Interviewer: What surface does this nanobody cover, and what are the starting sequences?

Designer: A patch made mostly of strands, with hydrophobic side chains among charged ones, on a translation elongation factor-like protein from Candidatus Ryanbacteria. All structures and outcomes here are computed predictions, not measurements.

Interviewer: The target sequence, possibly a single domain, is: MEEKEIGTVTHYYNRAGVAVIKLADSIHIGDLVKFKKGSGDVEQAVVSLQIDHQNIPSAQRGAEVAMKVSEHVKPGTRITRLA

The starting binder, numbered sequentially rather than by an antibody scheme, is: QVQLQESGGGLVQAGGSLRLSCAASGNDVSKSIFGWYRQAPGKERELVASISSKGRAVYADSVKGRFTISRDNAKNTVYLQMNSLKPEDTAVYYCAAARVSRSSGGPYGGRPYYYWGQGTQVTVSS

A model of the two together, with the target as the first chain:
């Protein structure tokens, strides 16, 4: 079973360690995601999601969300959800 | 199968520290992503920290700078060092694990598997 693409990174805030993601599918705290990088995929759990600086438990397709990320991801990076 | 057992909880005064341990057993534990969740009475379960198979950590804002997640793959153990504890940190803490397939179409198909420990109580008194 293949991974499902759920969005694309639109911006990265290096000081905060936060990626902004335009969602093409839903996402929830606790989901496992991969950032599809040419040097190798980076996997992590979704620990924090925010819209307008407010923590949210989930977001739907079409939303732009801020997510804490474990390492730098550049704009254009695709994100997949594992299950 | 992965089995998880938490330990290290207890009663501590505000400002104090505790270190939680999560002993893991089963297949390919080193390839799992681990998380620490907590749940206070009457509240939703909260994911406070996660550590990838490569040792990279992500933290919730509520604990950043006070809690540190780490892993020792030789001992198949994940730790949560909790410093500067506050009464609002009082909760049952659960260790959780998920596997991430390294290839599409493998036996697990990229689906996450969530395994949970029994929980350990942390109580922070004022």

What happens in the first round, with p.Ile33Leu + p.Arg102Tyr + p.Tyr108Asp?

Designer: Predicted binding is greatly reduced, with no reliable pose. Binder Ile33, in CDR1, originally rests against target Leu32, Glu43 and Gln44, while the two CDR3 residues have no lasting contact. Leucine's different branching may fit poorly, but the edits cannot be separated.

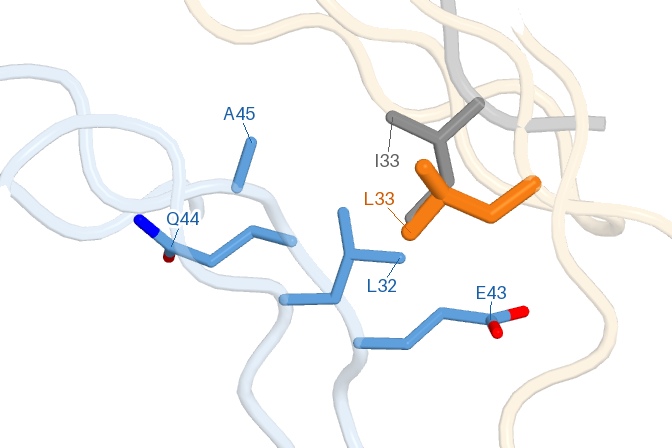
Binder p.Ile33Leu beside target Leu32, Glu43, Gln44 and Ala45, with old side chains gray, new ones orange and target residues blue. Only one of the repeated predictions is pictured each time, with dashes for its possible hydrogen bonds; the text goes by what most predictions agree on, which may be fewer bonds.

Interviewer: What about p.Val100Thr + p.Gly109Tyr, in CDR3?

Designer: Predicted binding is essentially unchanged, so the starting sequence remains the working design. Binder Val100 lies against target Glu43 and Leu82, whereas the more polar threonine only grazes Ala83. Position 109 stays unengaged, and binder Ser53 loses its hydrogen bond to target Glu43, at no evident net cost.

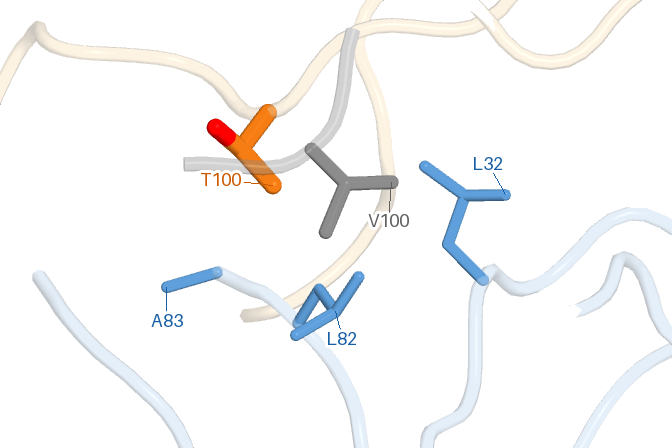
Binder p.Val100Thr near target Leu32, Leu82 and Ala83.

Interviewer: And p.Arg56Tyr alone?

Designer: It ranks far worse, and the binder's placement becomes uncertain. Binder Arg56, in CDR2, lies along target Ser70 and Glu71 and forms a salt bridge with the glutamate. A rigid, neutral ring probably cannot replace that flexible, positive side chain.

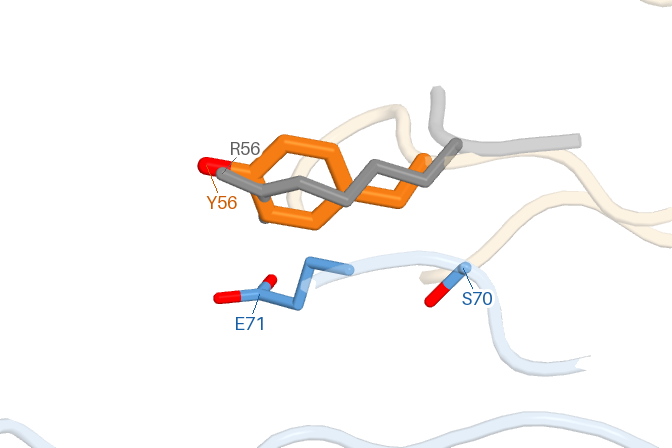
Binder p.Arg56Tyr beside target Ser70 and Glu71.

Interviewer: Next is p.Ser53Gly + p.Tyr114Met.

Designer: That is predicted to destabilize the complex severely, leaving no dependable pose. Binder Ser53 in CDR2 hydrogen-bonds to target Glu43, and binder Tyr114 in CDR3 to the backbone of target Gly30. Both hydroxyls disappear, and either loss could matter.

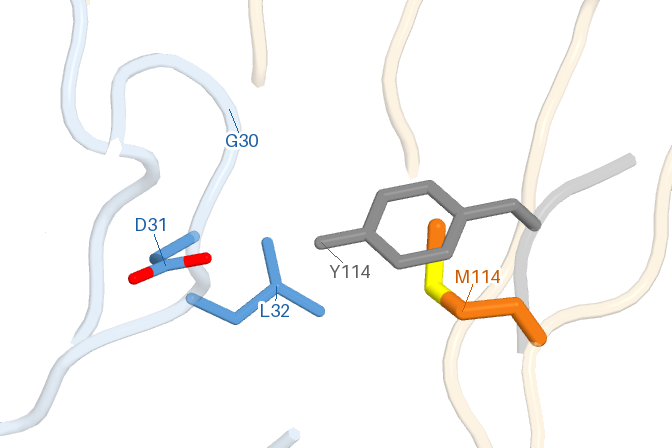
Binder p.Tyr114Met near target Gly30, Asp31 and Leu32.

Interviewer: What does p.Val29Leu do?

Designer: It ranks about the same and is not kept. Neither side chain at this CDR1 position engages the target steadily, which may explain the tolerance. Binder Tyr114 gains contact with target Leu32, without apparent benefit.

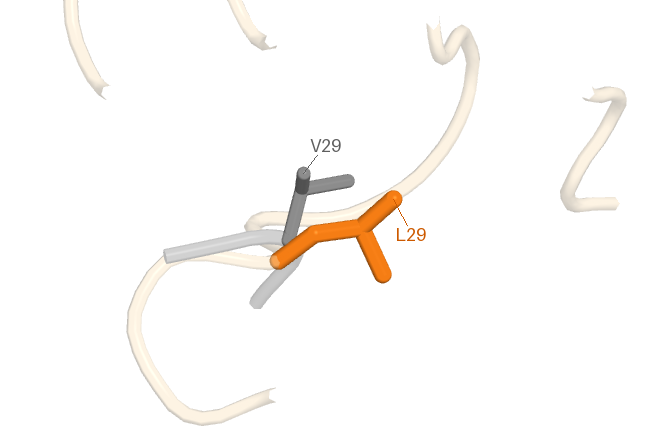
Binder p.Val29Leu, with no target residue close enough to draw.

Interviewer: How does p.Ser52Trp + p.Arg102Thr + p.Gly110Ile fare?

Designer: It is predicted to bind far worse, with no trustworthy pose. Binder Ser52 in CDR2 only brushes target Glu43, Gly110 in CDR3 skims target Met1 and Ala83, and Arg102 is unengaged. Bulky replacements for two small residues could crowd the interface, though no edit is isolated.

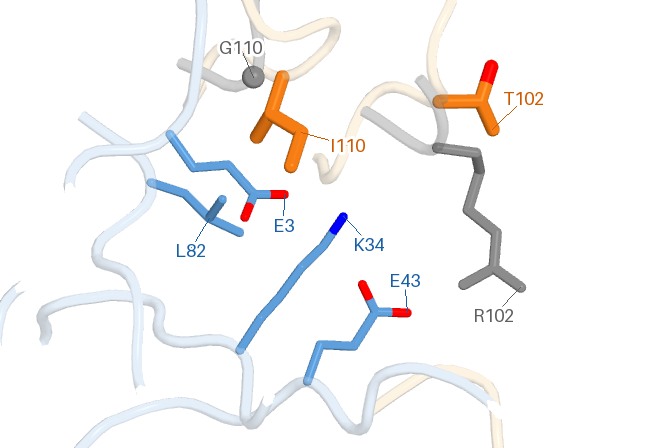
Binder p.Gly110Ile + p.Arg102Thr, with target Glu3, Lys34, Glu43 and Leu82.

Interviewer: Then comes p.Ala57Gly + p.Tyr114Trp.

Designer: Predicted binding is improved, and this becomes the working design. Where binder Tyr114 hydrogen-bonds to the backbone of target Gly30, the larger tryptophan reaches target Ala45. In CDR2, position 57 gives up its faint contact with target Ser70, while neighboring Val58 gains target Val69. Binder Ser53 loses its bond to target Glu43. Extra hydrophobic contact plausibly helps, but either edit could be responsible.

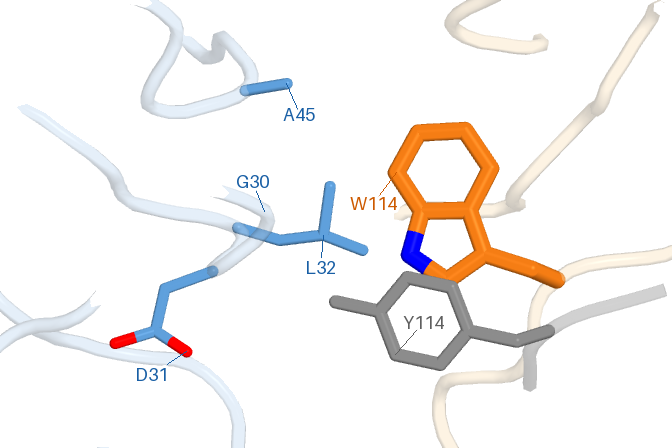
Binder p.Tyr114Trp with target Gly30, Asp31, Leu32 and Ala45.

Interviewer: What follows from p.Val58Tyr?

Designer: It ranks far worse than the new working design, and the pose cannot be trusted. Binder Val58 nestles against target Val47, Val69 and Ser70. That largely hydrophobic spot probably lacks room for a ring.

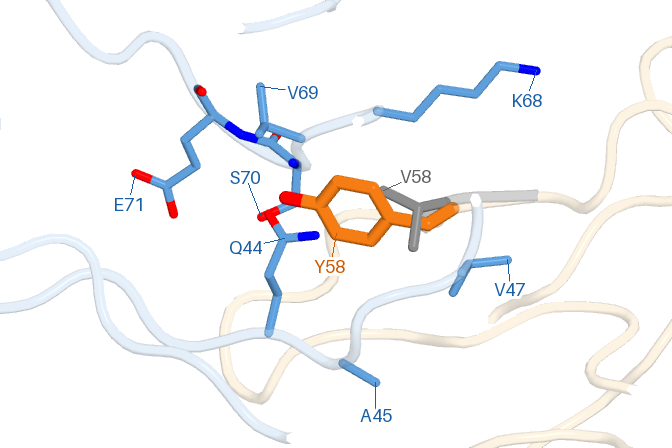
Binder p.Val58Tyr among target residues including Val47, Lys68, Val69 and Ser70.

Interviewer: And p.Ile33Lys + p.Tyr59Phe + p.Val100Tyr?

Designer: Predicted binding is sharply reduced, with no clear placement. Binder Ile33 meets target Glu43 and Gln44. Binder Tyr59, in CDR2, lightly touches target Val47, Ser48 and Lys68, and binder Val100 now just skirts Met1, Leu32 and Leu82. Lysine might seem suited to the glutamate, but could bring charge near target Leu32. The lost hydroxyl at 59 or added bulk at 100 may also hurt.

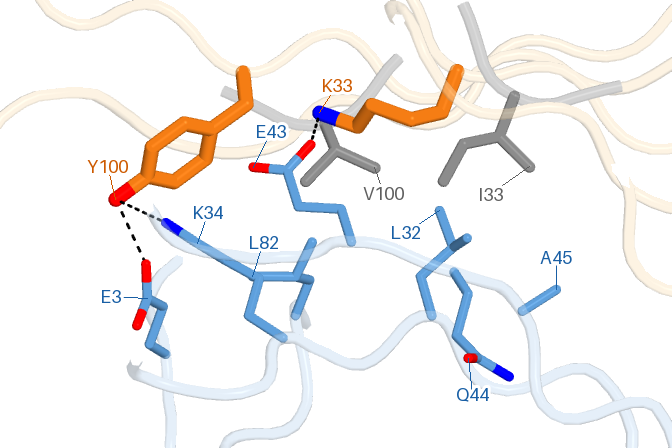
Binder p.Val100Tyr + p.Ile33Lys near target residues including Leu32, Glu43, Gln44 and Leu82.

Interviewer: What about p.Gly106Leu + p.Gly109Thr + p.Tyr113Lys?

Designer: The set is predicted to stabilize the complex, and all three edits join the working design. None of these CDR3 positions holds a steady contact before or after, but binder Tyr108 now settles against target Glu2 and Ala83. Replacing flexible glycines may shape the loop, although that is inference and no edit earns separate credit.

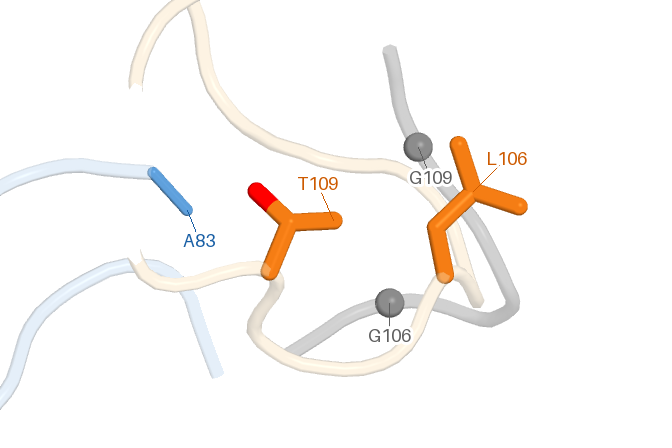
Binder p.Gly109Thr + p.Gly106Leu, with target Ala83.

Interviewer: How does p.Ile33Asn + p.Gly57Thr + p.Tyr59Phe compare?

Designer: It ranks far worse, yielding no credible pose. Polar asparagine replaces the binder isoleucine resting on target Leu32, Glu43 and Gln44. Binder Gly57 lies just within reach of target Ser70, and Tyr59 of Val47, Ser48 and Lys68. Each replacement of Ile33 so far accompanies a large drop, but always alongside other edits.

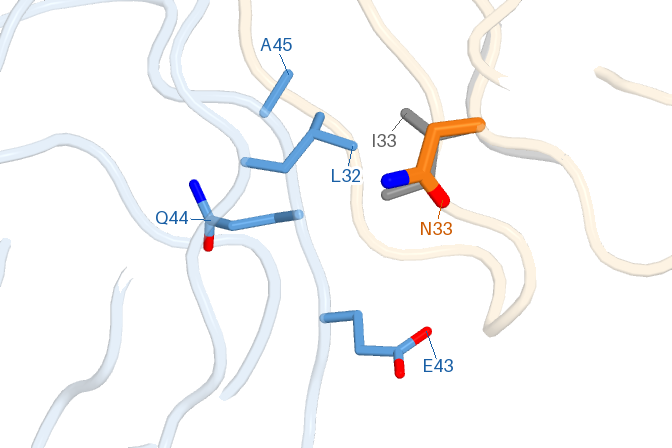
Binder p.Ile33Asn beside target Leu32, Glu43, Gln44 and Ala45.

Interviewer: Now p.Tyr108Ser + p.Trp114Tyr.

Designer: That is predicted to bind far worse. Binder Tyr108 covers target Glu2 and Ala83, while serine scarcely reaches Glu2. Binder Trp114 here hydrogen-bonds to the backbone of target Gly30 and lies against Leu32 and Ala45; tyrosine keeps only the bond. Binder Val58 also trades target Val69 for Lys68, and Pro112 gains Ala83. The lost aromatic surface is a likely cause, at either position or both.

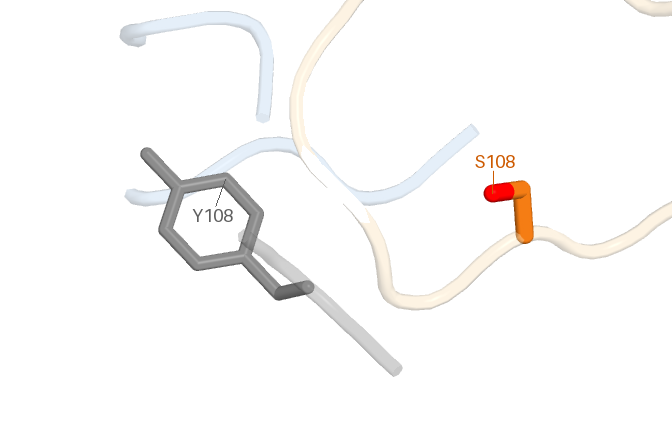
Binder p.Tyr108Ser, with no target residue close enough to draw.

Interviewer: What does p.Tyr59Leu + p.Tyr108Lys give?

Designer: Predicted binding is reduced. Binder Lys108 only grazes target Met1 and Glu2, with no salt bridge to make up for the ring's contacts. Binder Leu59 still brushes target Val47 and Lys68 but not Ser48, and Val58 again swaps Val69 for Lys68. This fits a preference for tyrosine at 108 without proving it.

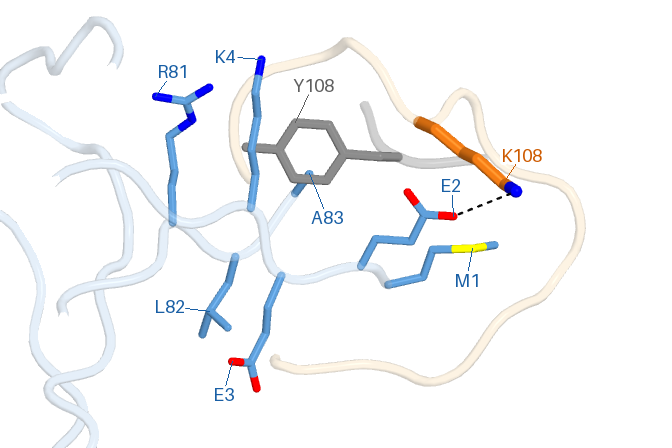
Binder p.Tyr108Lys near target residues including Met1, Glu2 and Ala83.

Interviewer: And p.Val58Phe?

Designer: It is predicted to destabilize the complex greatly, and no convincing pose emerges. The binder valine's place against target Val47, Val69 and Ser70 suits neither aromatic replacement. Since phenylalanine has no hydroxyl, size or shape is a likelier problem than polarity.

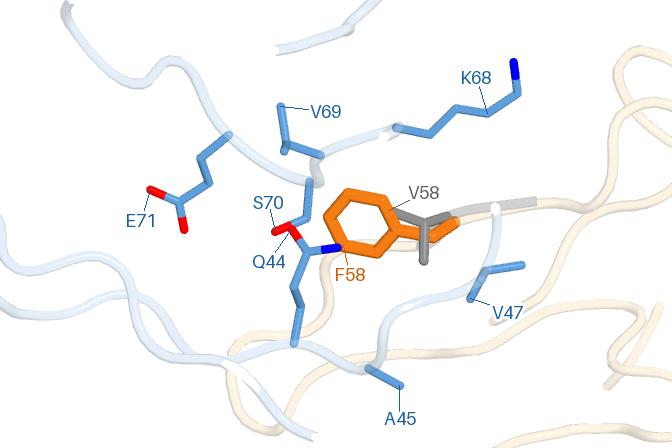
Binder p.Val58Phe among target residues including Val47, Lys68, Val69 and Ser70.

Interviewer: What happens with p.Arg102Tyr by itself?

Designer: Predicted binding is about unchanged, so it is not carried forward. Binder Arg102 has no stable partner, and tyrosine reaches target Met1, while binder Val100 loses contact with target Glu43. This suggests the first round's drop comes from its other edits, though the background differs.

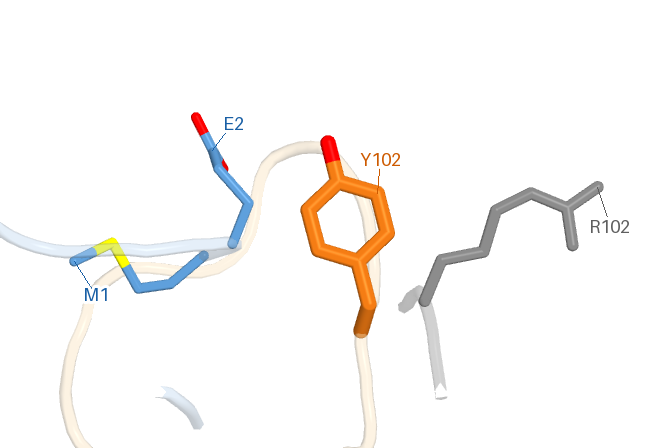
Binder p.Arg102Tyr near target Met1 and Glu2.

Interviewer: How about p.Arg111Tyr?

Designer: It ranks far worse. In the working design, binder Arg111 in CDR3 lies against target His28 and Asp31, hydrogen-bonding to the first and forming a salt bridge with the second, despite target Arg81 nearby. Tyrosine abandons these for target Ala83, which binder Tyr108 loses. The polar interactions apparently outweigh any repulsion between the arginines.

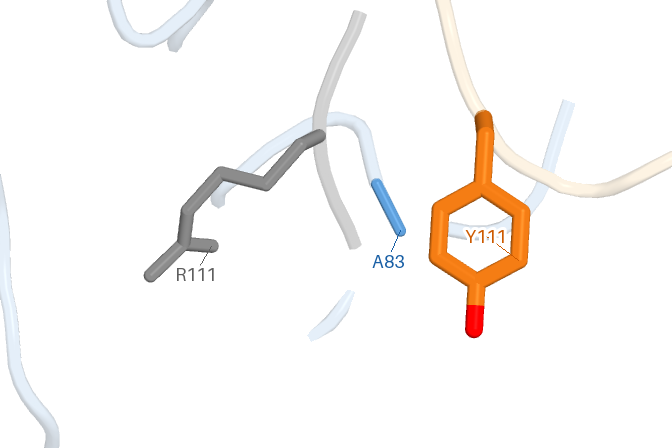
Binder p.Arg111Tyr with target Ala83.

Interviewer: Next, p.Ser50Asn + p.Arg56Met + p.Pro107Ala.

Designer: Predicted binding is heavily reduced, and the pose is unresolved. Binder Ser50, in CDR2, sits at the edge of target Ala45 and Val47, and Pro107 in CDR3 has no steady contact. Binder Arg56 rests on target Ser70 and Glu71, here without a salt bridge. Lost positive charge would fit the earlier tyrosine result, but crowding at 50 or a looser CDR3 could contribute.

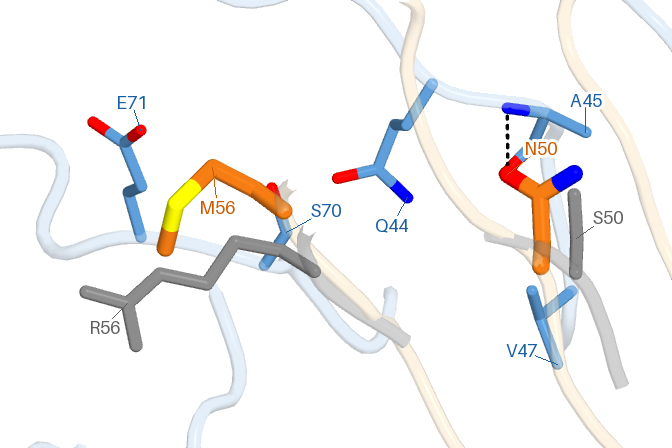
Binder p.Arg56Met + p.Ser50Asn near target Gln44, Ala45, Val47, Ser70 and Glu71.

Interviewer: And p.Ser30Asp?

Designer: It is predicted to bind better and enters the working design. Neither residue at this CDR1 position steadily contacts the target. However, binder Ser53 now rests against target Glu43 and hydrogen-bonds to its backbone, including through its own backbone. Meanwhile binder Ile33 loses target Gln44, and Arg56 loses Glu71. The effect seems indirect, and the contacts do not show how aspartate causes it.

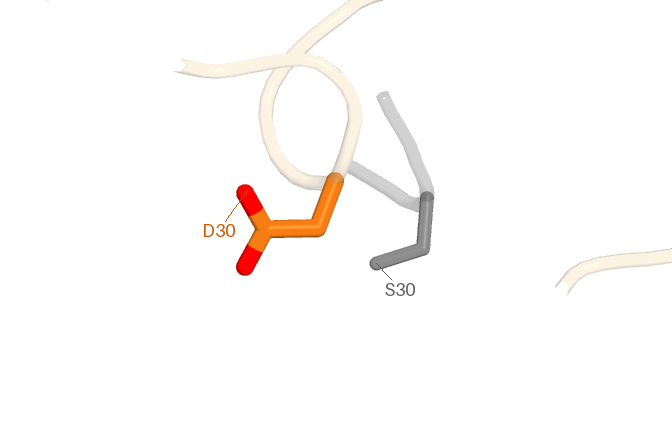
Binder p.Ser30Asp, with no target residue close enough to draw.

Interviewer: Which design is best overall?

Designer: That one, carrying p.Ser30Asp + p.Ala57Gly + p.Gly106Leu + p.Gly109Thr + p.Tyr113Lys + p.Tyr114Trp. It ranks far better than the start, and its interface is predicted with confidence.

Its sequence is: QVQLQESGGGLVQAGGSLRLSCAASGNDVDKSIFGWYRQAPGKERELVASISSKGRGVYADSVKGRFTISRDNAKNTVYLQMNSLKPEDTAVYYCAAARVSRSSGLPYTGRPKWYWGQGTQVTVSS

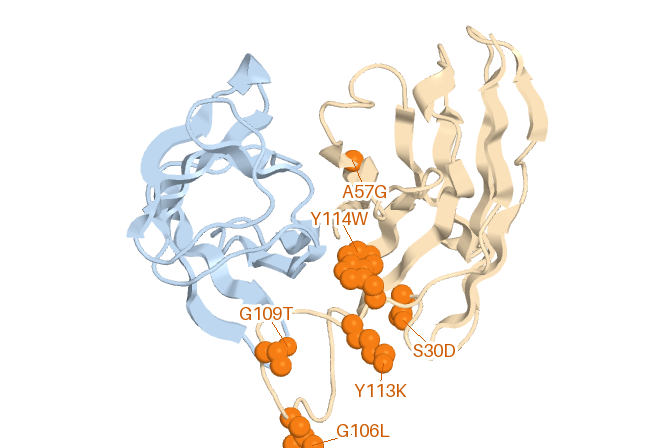
The final complex, with the target pale blue, the binder pale orange and side chains that differ from the start as orange spheres.

Interviewer: So what does this target want from a binder?

Designer: The predictions favor covering its hydrophobic residues with well-sized side chains. Binder Val58 suits target Val47 and Val69, and framework Leu47 meets target Ile29 and Val47. Binder Ile33, Ala98, Pro112 and Trp114 gather around target Leu32, with the tryptophan also reaching Ala45, while binder Tyr108 lies against target Glu2.

They also favor polar anchors: binder Ser53 and Trp114 bond to the target backbone at Glu43 and Gly30, and framework Asp61 pairs with target Gln50 and Lys68. Arginine is preferred to tyrosine at binder 56 and 111, although neither arginine has a salt bridge in the final model. Positions without direct contact can help too, as Asp30 does.

The clearest things to avoid are aromatic rings at binder 58 and tyrosine in place of those arginines. Less certainly, because the evidence comes from combined edits, the predictions disfavor replacing Ile33, enlarging Ser52 or Gly110, and giving up the rings at 108 and 114.